# Side-chain replacements in a minibinder against LolA

The target was the outer membrane lipoprotein carrier protein LolA from Salinicoccus.

Target sequence: MYSNGRADETLTREWFCWEEGELHTRKEIERAGAPTQYITGNDQDAIIYMEGEDMAIRSESLVQGTSLPASSEVVKQKIERYKRSHNSARAGMEDVNDRRGHRLTFTPKRETANSGTKVDLWIDSEHWLVLKEVMNQKGLRMVYEVVTFIDGIEPSMDLFHLELPEGVEIVDQ

Starting minibinder: MKLEDLDLTDEEREELKEAKALFKKFMQNVQEDSRARLVSNGIDIETKKTIVIESDNPKILEFLQEQMEKYLSKEFFLFFQ

The predicted pose of the binder on its target:
């Protein structure tokens, strides 16, 4: 614990499954000192519930049947975006939570009054997954990392049905 | 706590304005979503994101912590109005 710093940590778990041409999703978001947030989605709607509330919100679908770009396209675009403002370099291979990743470093091209952000990315070439990202500048740092990643699971569709406590009402938005 | 509510020298006030601007820019870069369609089916992924602020000036550190909590609460409560 650093005496002149503060840290906020968010843990997110997500499930994705295509079933008969429809994408089903579930997300759980945890932060210390905050209620857990649950989100389920399909082509029709999304249900959002914050633990302890007496209502859940139904909103429009977050994953409508429109094709999303492949993961490799998204990561390539992210790299190209950083390259516009940064000099990039390959820094070899490293393990991130038991997965081997290619490390890329991005150092700002322009020297400005301490406004440049250094970026490090670790990318798994098997799935084109960003395994880790560190953004660092004076007094500000963000660390993102994949803690676990499992593919090829066959989840019960019940996983994508948000089971609400008794008495919780769903409110349309 | 608002910037105006702190007992600040002129130098500290300028330093806080700069820190706020840098924090805002930094969090904009953090917020960029990757909306990737993974090529394999049946994905279970767990991720962790940690945001760290540091300052030698306790007034700036307290201010930035309040900005960070406000930012995270805004994202967290976007669907509950």
């Amino acid at each position: 614990m650093y005496s002149n710093g503060r840290a906020d940590e968010t843990l997110t778990r997500e499930w994705f499954c295509w079933e008969e041409g429809e994408l089903h999703t579930r997300k759980e978001i945890e932060r210390a000192g905050a209620p857990t947030q649950y989100i389920t989605g399909n082509d029709q709607d999304a249900i959002i519930y914050m633990e302890g509330e007496d209502m859940a919100i139904r909103s429009e679908s977050l994953v409508q049947g429109t094709s999303l770009p492949a993961s490799s396209e998204v990561v390539k675009q992210k790299i190209e975006r950083y390259k516009r403002s940064h000099n990039s370099a390959r820094a070899g291979m490293e393990d991130v939570n038991d997965r081997r990743g290619h490390r890329l470093t991005f150092t700002p091209k322009r020297e400005t009054a301490n406004s440049g952000t250094k970026v490090d990315l670790w990318i798994d070439s098997e799935h084109w997954l960003v395994l880790k990202e560190v953004m660092n500048q004076k007094g500000l740092r963000m660390v993102y990392e994949v803690v676990t990643f499992i593919d090829g699971i066959e989840p019960s569709m019940d996983l994508f049905h948000l089971e609400l406590p008794e008495g919780v009402e769903i409110v349309d938005q | 706590m608002k910037l105006e509510d702190l007992d600040l020298t002129d130098e500290e006030r300028e330093e806080l304005k700069e820190a706020k601007a840098l924090f805002k820019k930094f969090m904009q870069n953090v917020q960029e979503d990757s909306r990737a369609r993974l090529v394999s089916n049946g994905i279970d992924i767990e991720t962790k994101k940690t945001i760290v602020i540091e300052s030698d000036n306790p007034k700036i550190l307290e201010f930035l912590q309040e900005q960070m909590e406000k930012y995270l609460s805004k994202e967290f409560f976007l669907f509950f109005q």

All structures and effects on binding described here were predicted by computer, not measured in a laboratory.

Mutant 1. A36M replaced an alanine in the binder's first helix that only grazed target Ser71. The predicted effect was neutral, and the starting design remained the reference, the best design so far. Methionine reached target Ser71 and Val74, but this extra packing apparently added little.

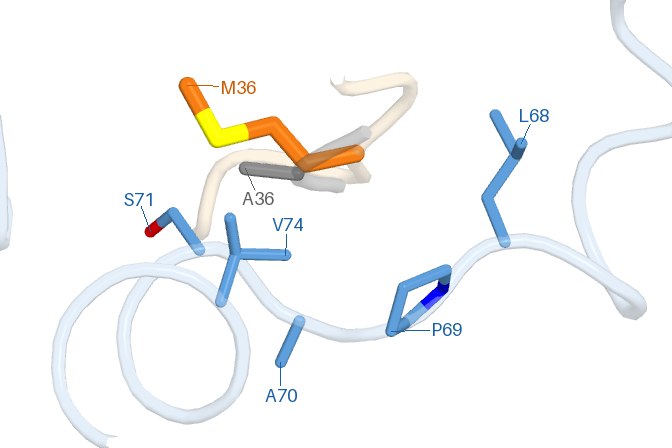
A36M near target Ser71 and Val74, with the old side chain gray, the new one orange and target residues blue. The close-ups each come from a single predicted structure, whose polar contacts are dashed; the discussion ignores those that don't recur across predictions.

Mutant 2. T47V altered the binder's strand, where threonine made a backbone hydrogen bond with target Thr12 and lay against target Tyr144 and Val146. Binding was predicted to be unchanged. Valine, similar in shape but lacking the hydroxyl, kept these contacts.

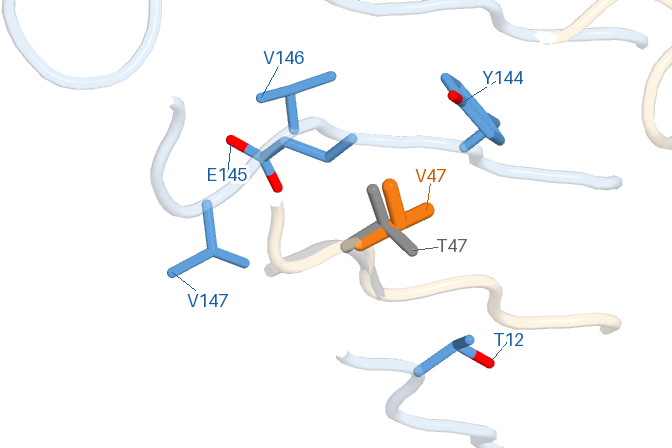
T47V with target Thr12, Tyr144 and Val146.

Mutant 3. F79Y added a hydroxyl to a ring in the binder's tail that rested on target Ile48. The mutant was expected to bind about as well as the reference. Tyrosine also met target Ile39 and Leu62, while binder Phe77 left target Met50, so gains and losses may have cancelled.

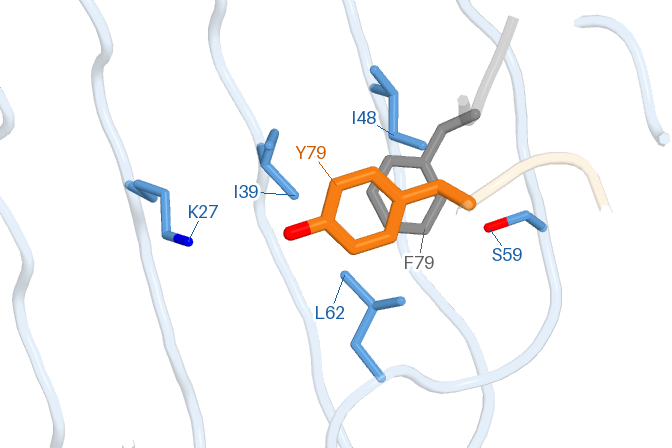
F79Y with target Ile39, Ile48 and Leu62.

Mutant 4. E46M replaced a strand glutamate that touched target Leu11 and Val147 and bonded through its backbone to target Val147 and Thr148. No change in binding was predicted. Methionine preserved all this and reached target Arg13, suggesting that the negative charge was dispensable.

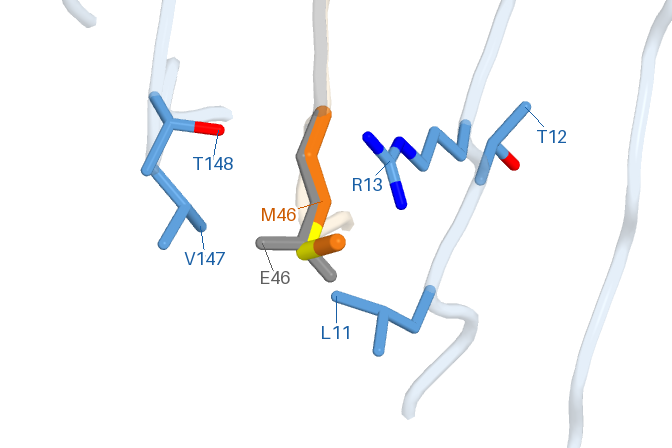
E46M with target Leu11, Arg13, Val147 and Thr148.

Mutant 5. D44N removed the charge from a strand aspartate that formed a salt bridge with target Arg13 and hydrogen-bonded to target Trp15. The predicted effect was negligible. Asparagine still lay against Trp15 but bonded to the backbone of target Glu14. Binder Glu46 took over the bridge to Arg13, which may have compensated.

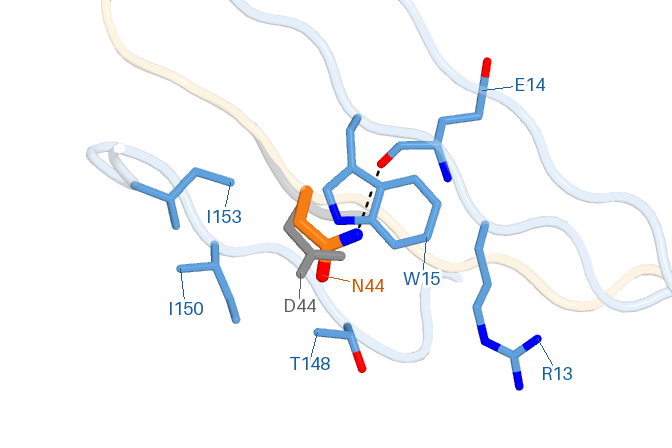
D44N with target Arg13, Glu14 and Trp15.

Mutant 6. K48R and S55P came together. Binder Lys48, on the strand, formed salt bridges with target Glu9 and Glu145, while Ser55, in the following loop, made a backbone hydrogen bond with target Asn4. The pair was predicted to impair binding and was dropped. Arginine kept the bridges, but proline lost the bond, and binder Asp56 and Leu61 also let go of Asn4. Proline, a rigid residue with no backbone NH, was the likelier cause, though it was not tested alone.

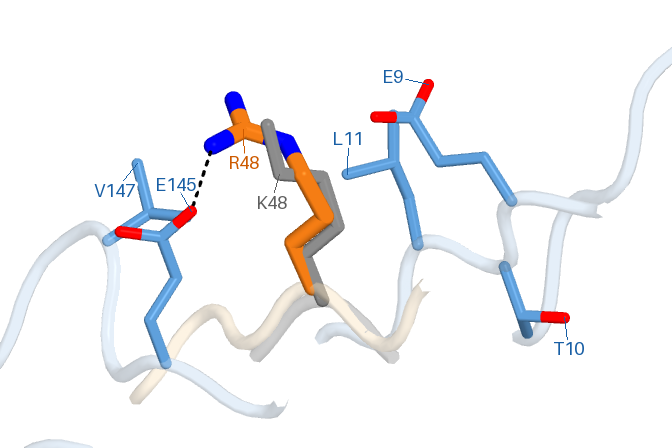
K48R with target Glu9, Leu11, Glu145 and Val147.

Mutant 7. R35Y replaced a first-helix arginine that just brushed target Val74. Predicted binding stayed level with the reference. Tyrosine settled against target Leu129, a hydrophobic contact that seemingly was not enough to matter.

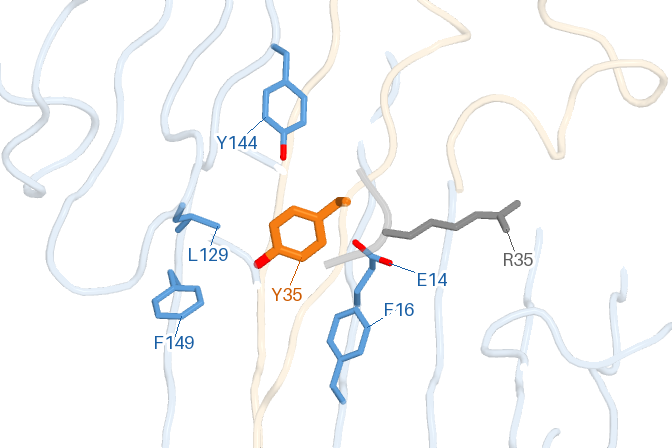
R35Y with target Leu129 and nearby Phe16, Tyr144 and Phe149.

Mutant 8. F26I was combined with T50I. In the binder's first helix, Phe26 covered a broad target patch including Met135, Gln137, Leu140 and Met142, while strand residue Thr50 paired with the backbone of target Val143. The mutant was expected to be neither a stronger nor a weaker binder. Binder Ile50 kept the pairing and touched target Glu9. Ile26 retained only Met142, but binder Leu22 took over much of the patch, perhaps offsetting the lost ring.

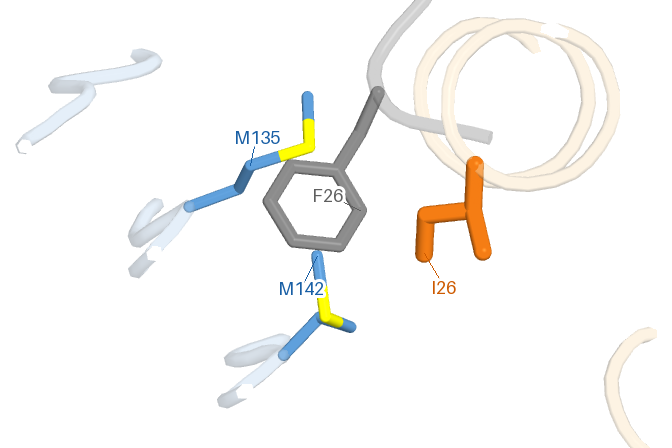
F26I with target Met135 and Met142.

Mutant 9. E54H changed the end of the binder's strand, where glutamate touched target Gly5 and bonded to the backbone of target Gly139. The predicted effect was again neutral. Histidine leaned on target Asn4 instead and kept the backbone bond, which probably mattered more than the side chain.

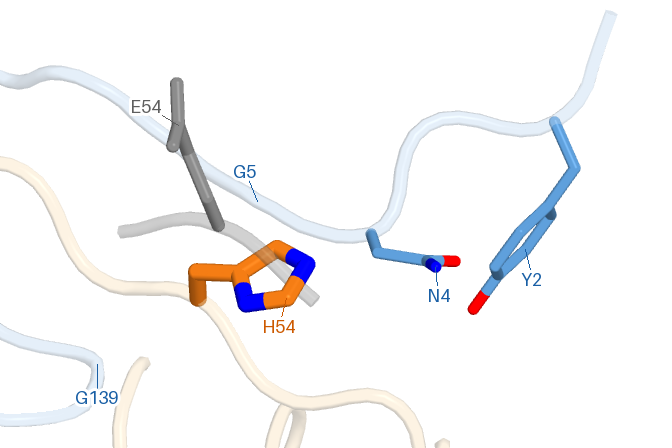
E54H with target Asn4, Gly5 and Gly139.

Mutant 10. R37M and L72E altered both binder helices. Arg37 lay against target Leu68 and bonded to the backbone of target Ser71, while Leu72 touched target Asp8 and Arg31. Together they were predicted to improve binding, and this mutant became the reference. Met37 nestled among target Leu129, Val146 and Phe149, a nonpolar patch suited to a flexible, uncharged side chain. Glu72 formed a salt bridge with Arg31, although it sat near the like-charged Asp8. Either replacement, or both, could explain the gain.

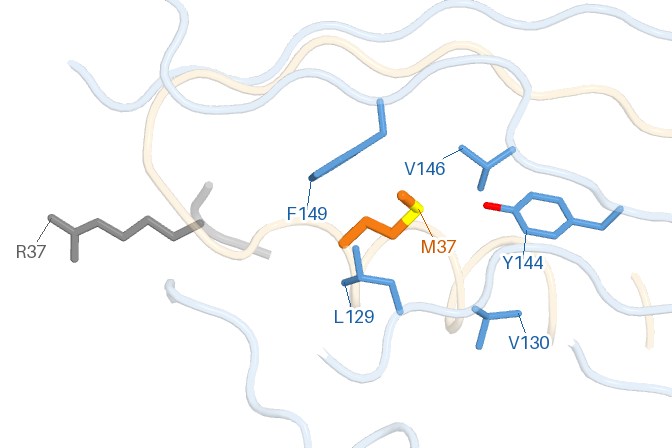
R37M with target Leu129, Val146 and Phe149.

Mutant 11. T47V was tried on the new reference, where the threonine still contacted target Thr12, Tyr144 and Val146. This time the predicted effect was negative, and threonine stayed. Valine's own contacts were the same and did not explain the decline. Binder Met37 lost target Val146 and binder Ser34 lost its hydrogen bond to target Tyr144, so the cost may have depended on how the first helix now sat.

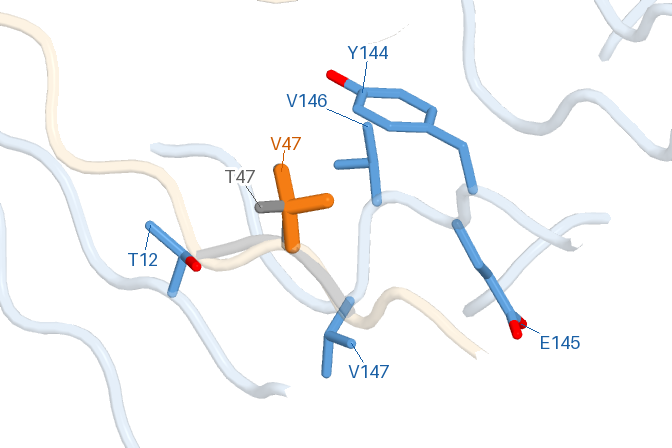
T47V in the new reference, with target Thr12, Tyr144 and Val146.

Mutant 12. K49F accompanied S55A. On the binder's strand, Lys49 lay against target Thr10 and paired with its backbone, while loop residue Ser55 bonded to target Asn4. The mutant was expected to be a weaker binder and was set aside. Phenylalanine kept the pairing but found nothing to pack against, and alanine lost the Asn4 bond. That loss echoed mutant 6, hinting that serine supported this loop, although neither replacement was isolated.

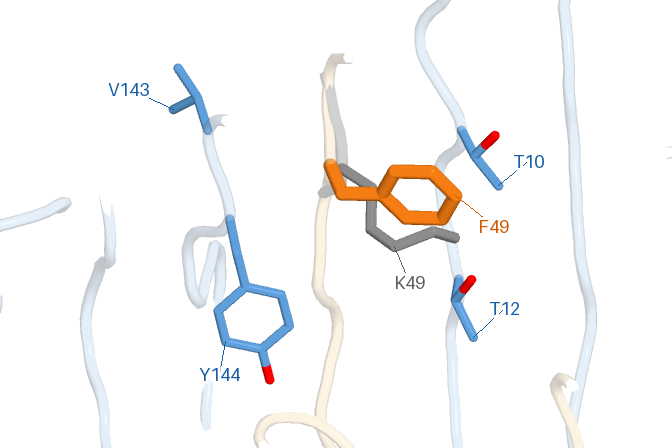
K49F with target Thr10, Thr12, Val143 and Tyr144.

Mutant 13. F76P replaced a ring near the end of the binder's second helix that rested on target Gln37, Ile39 and Ile48. The predicted effect was positive, making this the new reference, with R37M and L72E retained. Proline packed against target Ile29 and Ile39, and binder Lys49 gained a hydrogen bond to target Thr12. The compact, rigid residue may have steered the tail into a better fit, though contacts were also lost elsewhere.

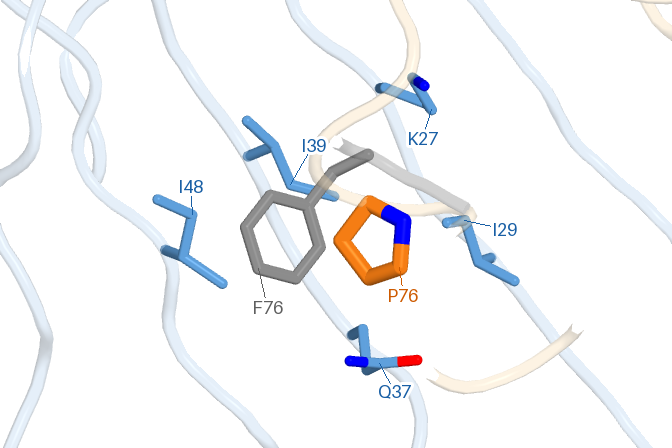
F76P with target Ile29, Gln37, Ile39 and Ile48.

Mutant 14. I43V and I45V shortened two side chains on the binder's strand. Ile43 touched target Phe16, Phe149 and Asp151, and Ile45 touched target Phe149. Binding was predicted to hold steady, so the reference stood. The valines kept these contacts and their backbone bonds, suggesting that smaller branched residues were sufficient.

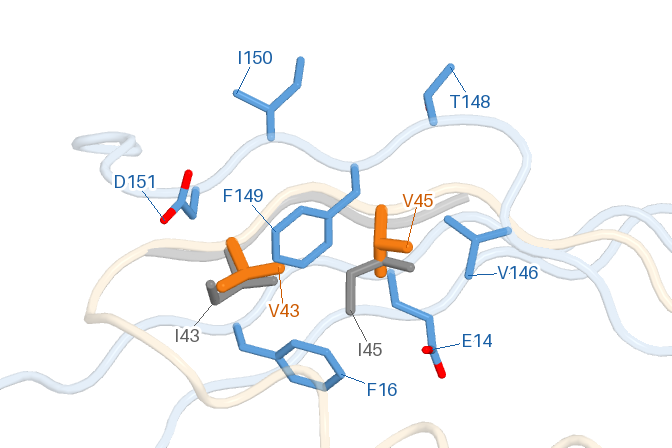
I43V and I45V with target Glu14, Phe16, Phe149 and Asp151.

Mutant 15. I43F was paired with F80Y. Binder Ile43 sat against target Phe16, Phe149 and Asp151, and Phe80, in the tail, touched target Thr66. A weaker binder was expected, and neither replacement was kept. Phe43 lost Asp151, while Tyr80 moved onto target Phe16 and Val63 and hydrogen-bonded to target Glu14. Binder Glu75 and Leu78 lost their bonds to target Lys27. Crowding around Phe16 or a displaced tail could have been responsible.

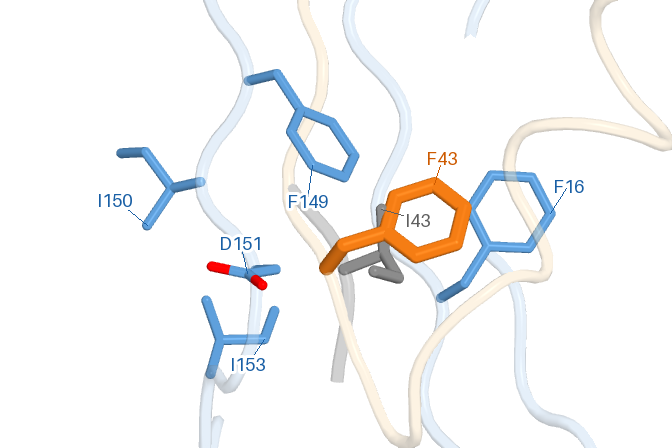
I43F with target Phe16, Phe149 and Asp151.

Mutant 16. K48R was now tested alone. The binder's lysine touched target Leu11 and formed a salt bridge with target Glu9. The predicted effect was neutral, and lysine remained. Arginine added a bridge to target Glu145 and packing on target Val147, without evident benefit. This pointed further toward S55P as the problem in mutant 6, albeit on a different reference.

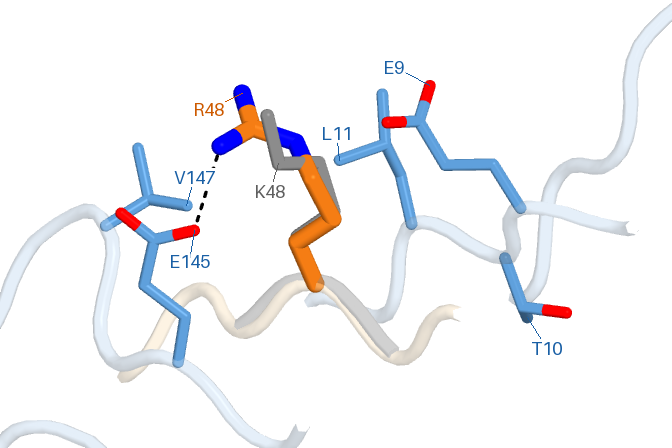
K48R with target Glu9, Leu11, Glu145 and Val147.

Mutant 17. I45F and E54Q both changed the binder's strand. Ile45 touched target Phe149 and paired with the backbone of target Glu14, while Glu54 paired with target Gly139. The combination was predicted to impair binding severely and was rejected. The backbone bonds survived, but Phe45 reached target Leu129, Val146 and Phe149, the patch that binder Met37 occupied in the reference. First-helix contacts with target Asn114, Met135 and Lys138 disappeared. Since position 54 had tolerated histidine, the bulky ring was the likelier cause, perhaps by displacing that helix.

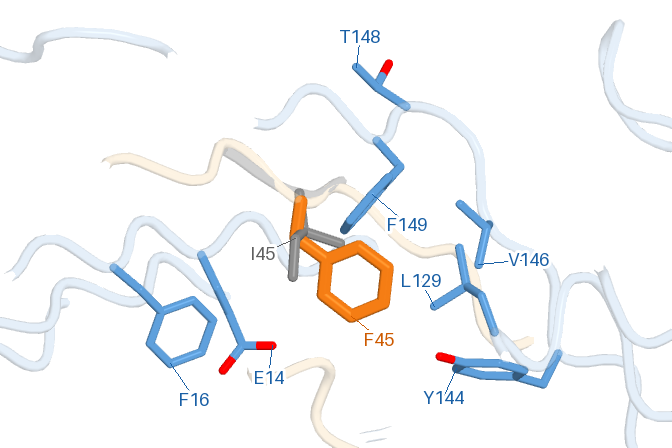
I45F with target Glu14, Leu129, Val146 and Phe149.

The best design overall was mutant 13, carrying R37M, L72E and F76P. It was expected to be a much stronger binder than the starting design, and its interface was modelled with confidence.

Final minibinder: MKLEDLDLTDEEREELKEAKALFKKFMQNVQEDSRAMLVSNGIDIETKKTIVIESDNPKILEFLQEQMEKYESKEPFLFFQ

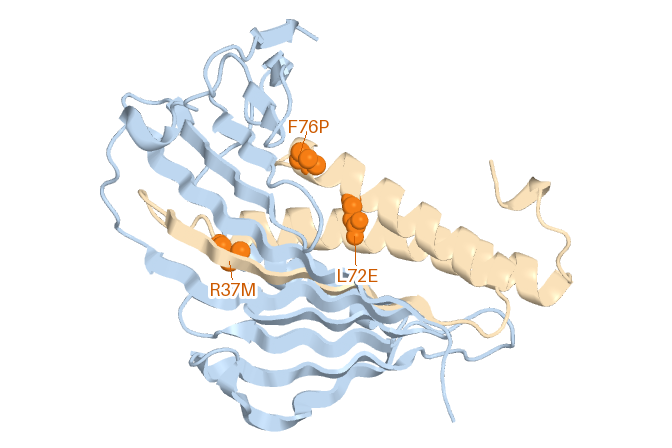
The final complex, with the target pale blue, the binder pale orange and side chains that differ from the start shown as orange spheres.

For this target, the predictions favored a long binder strand, positions 43 to 54, paired through its backbone with target strands on either side and followed by Ser55 bonding to target Asn4. Along it, they favored isoleucine or valine at 43 and 45, threonine at 47, and lysine or arginine at 48 facing target Glu9. Positions 44, 46 and 54 each tolerated losing their negative charge.

Around that strand, the preferred design placed hydrophobic binder residues 22, 23 and 26 over the target patch around Met142. The predicted gains came with methionine at 37 against target Leu129, Val146 and Phe149, together with glutamate at 72 beside target Arg31, and then with proline at 76 against target Ile29 and Ile39. The predictions argued against valine at 47 in the improved design and, less certainly because they came in pairs, against aromatic rings at 43, 49 and especially 45, tyrosine at 80, and proline or alanine at 55.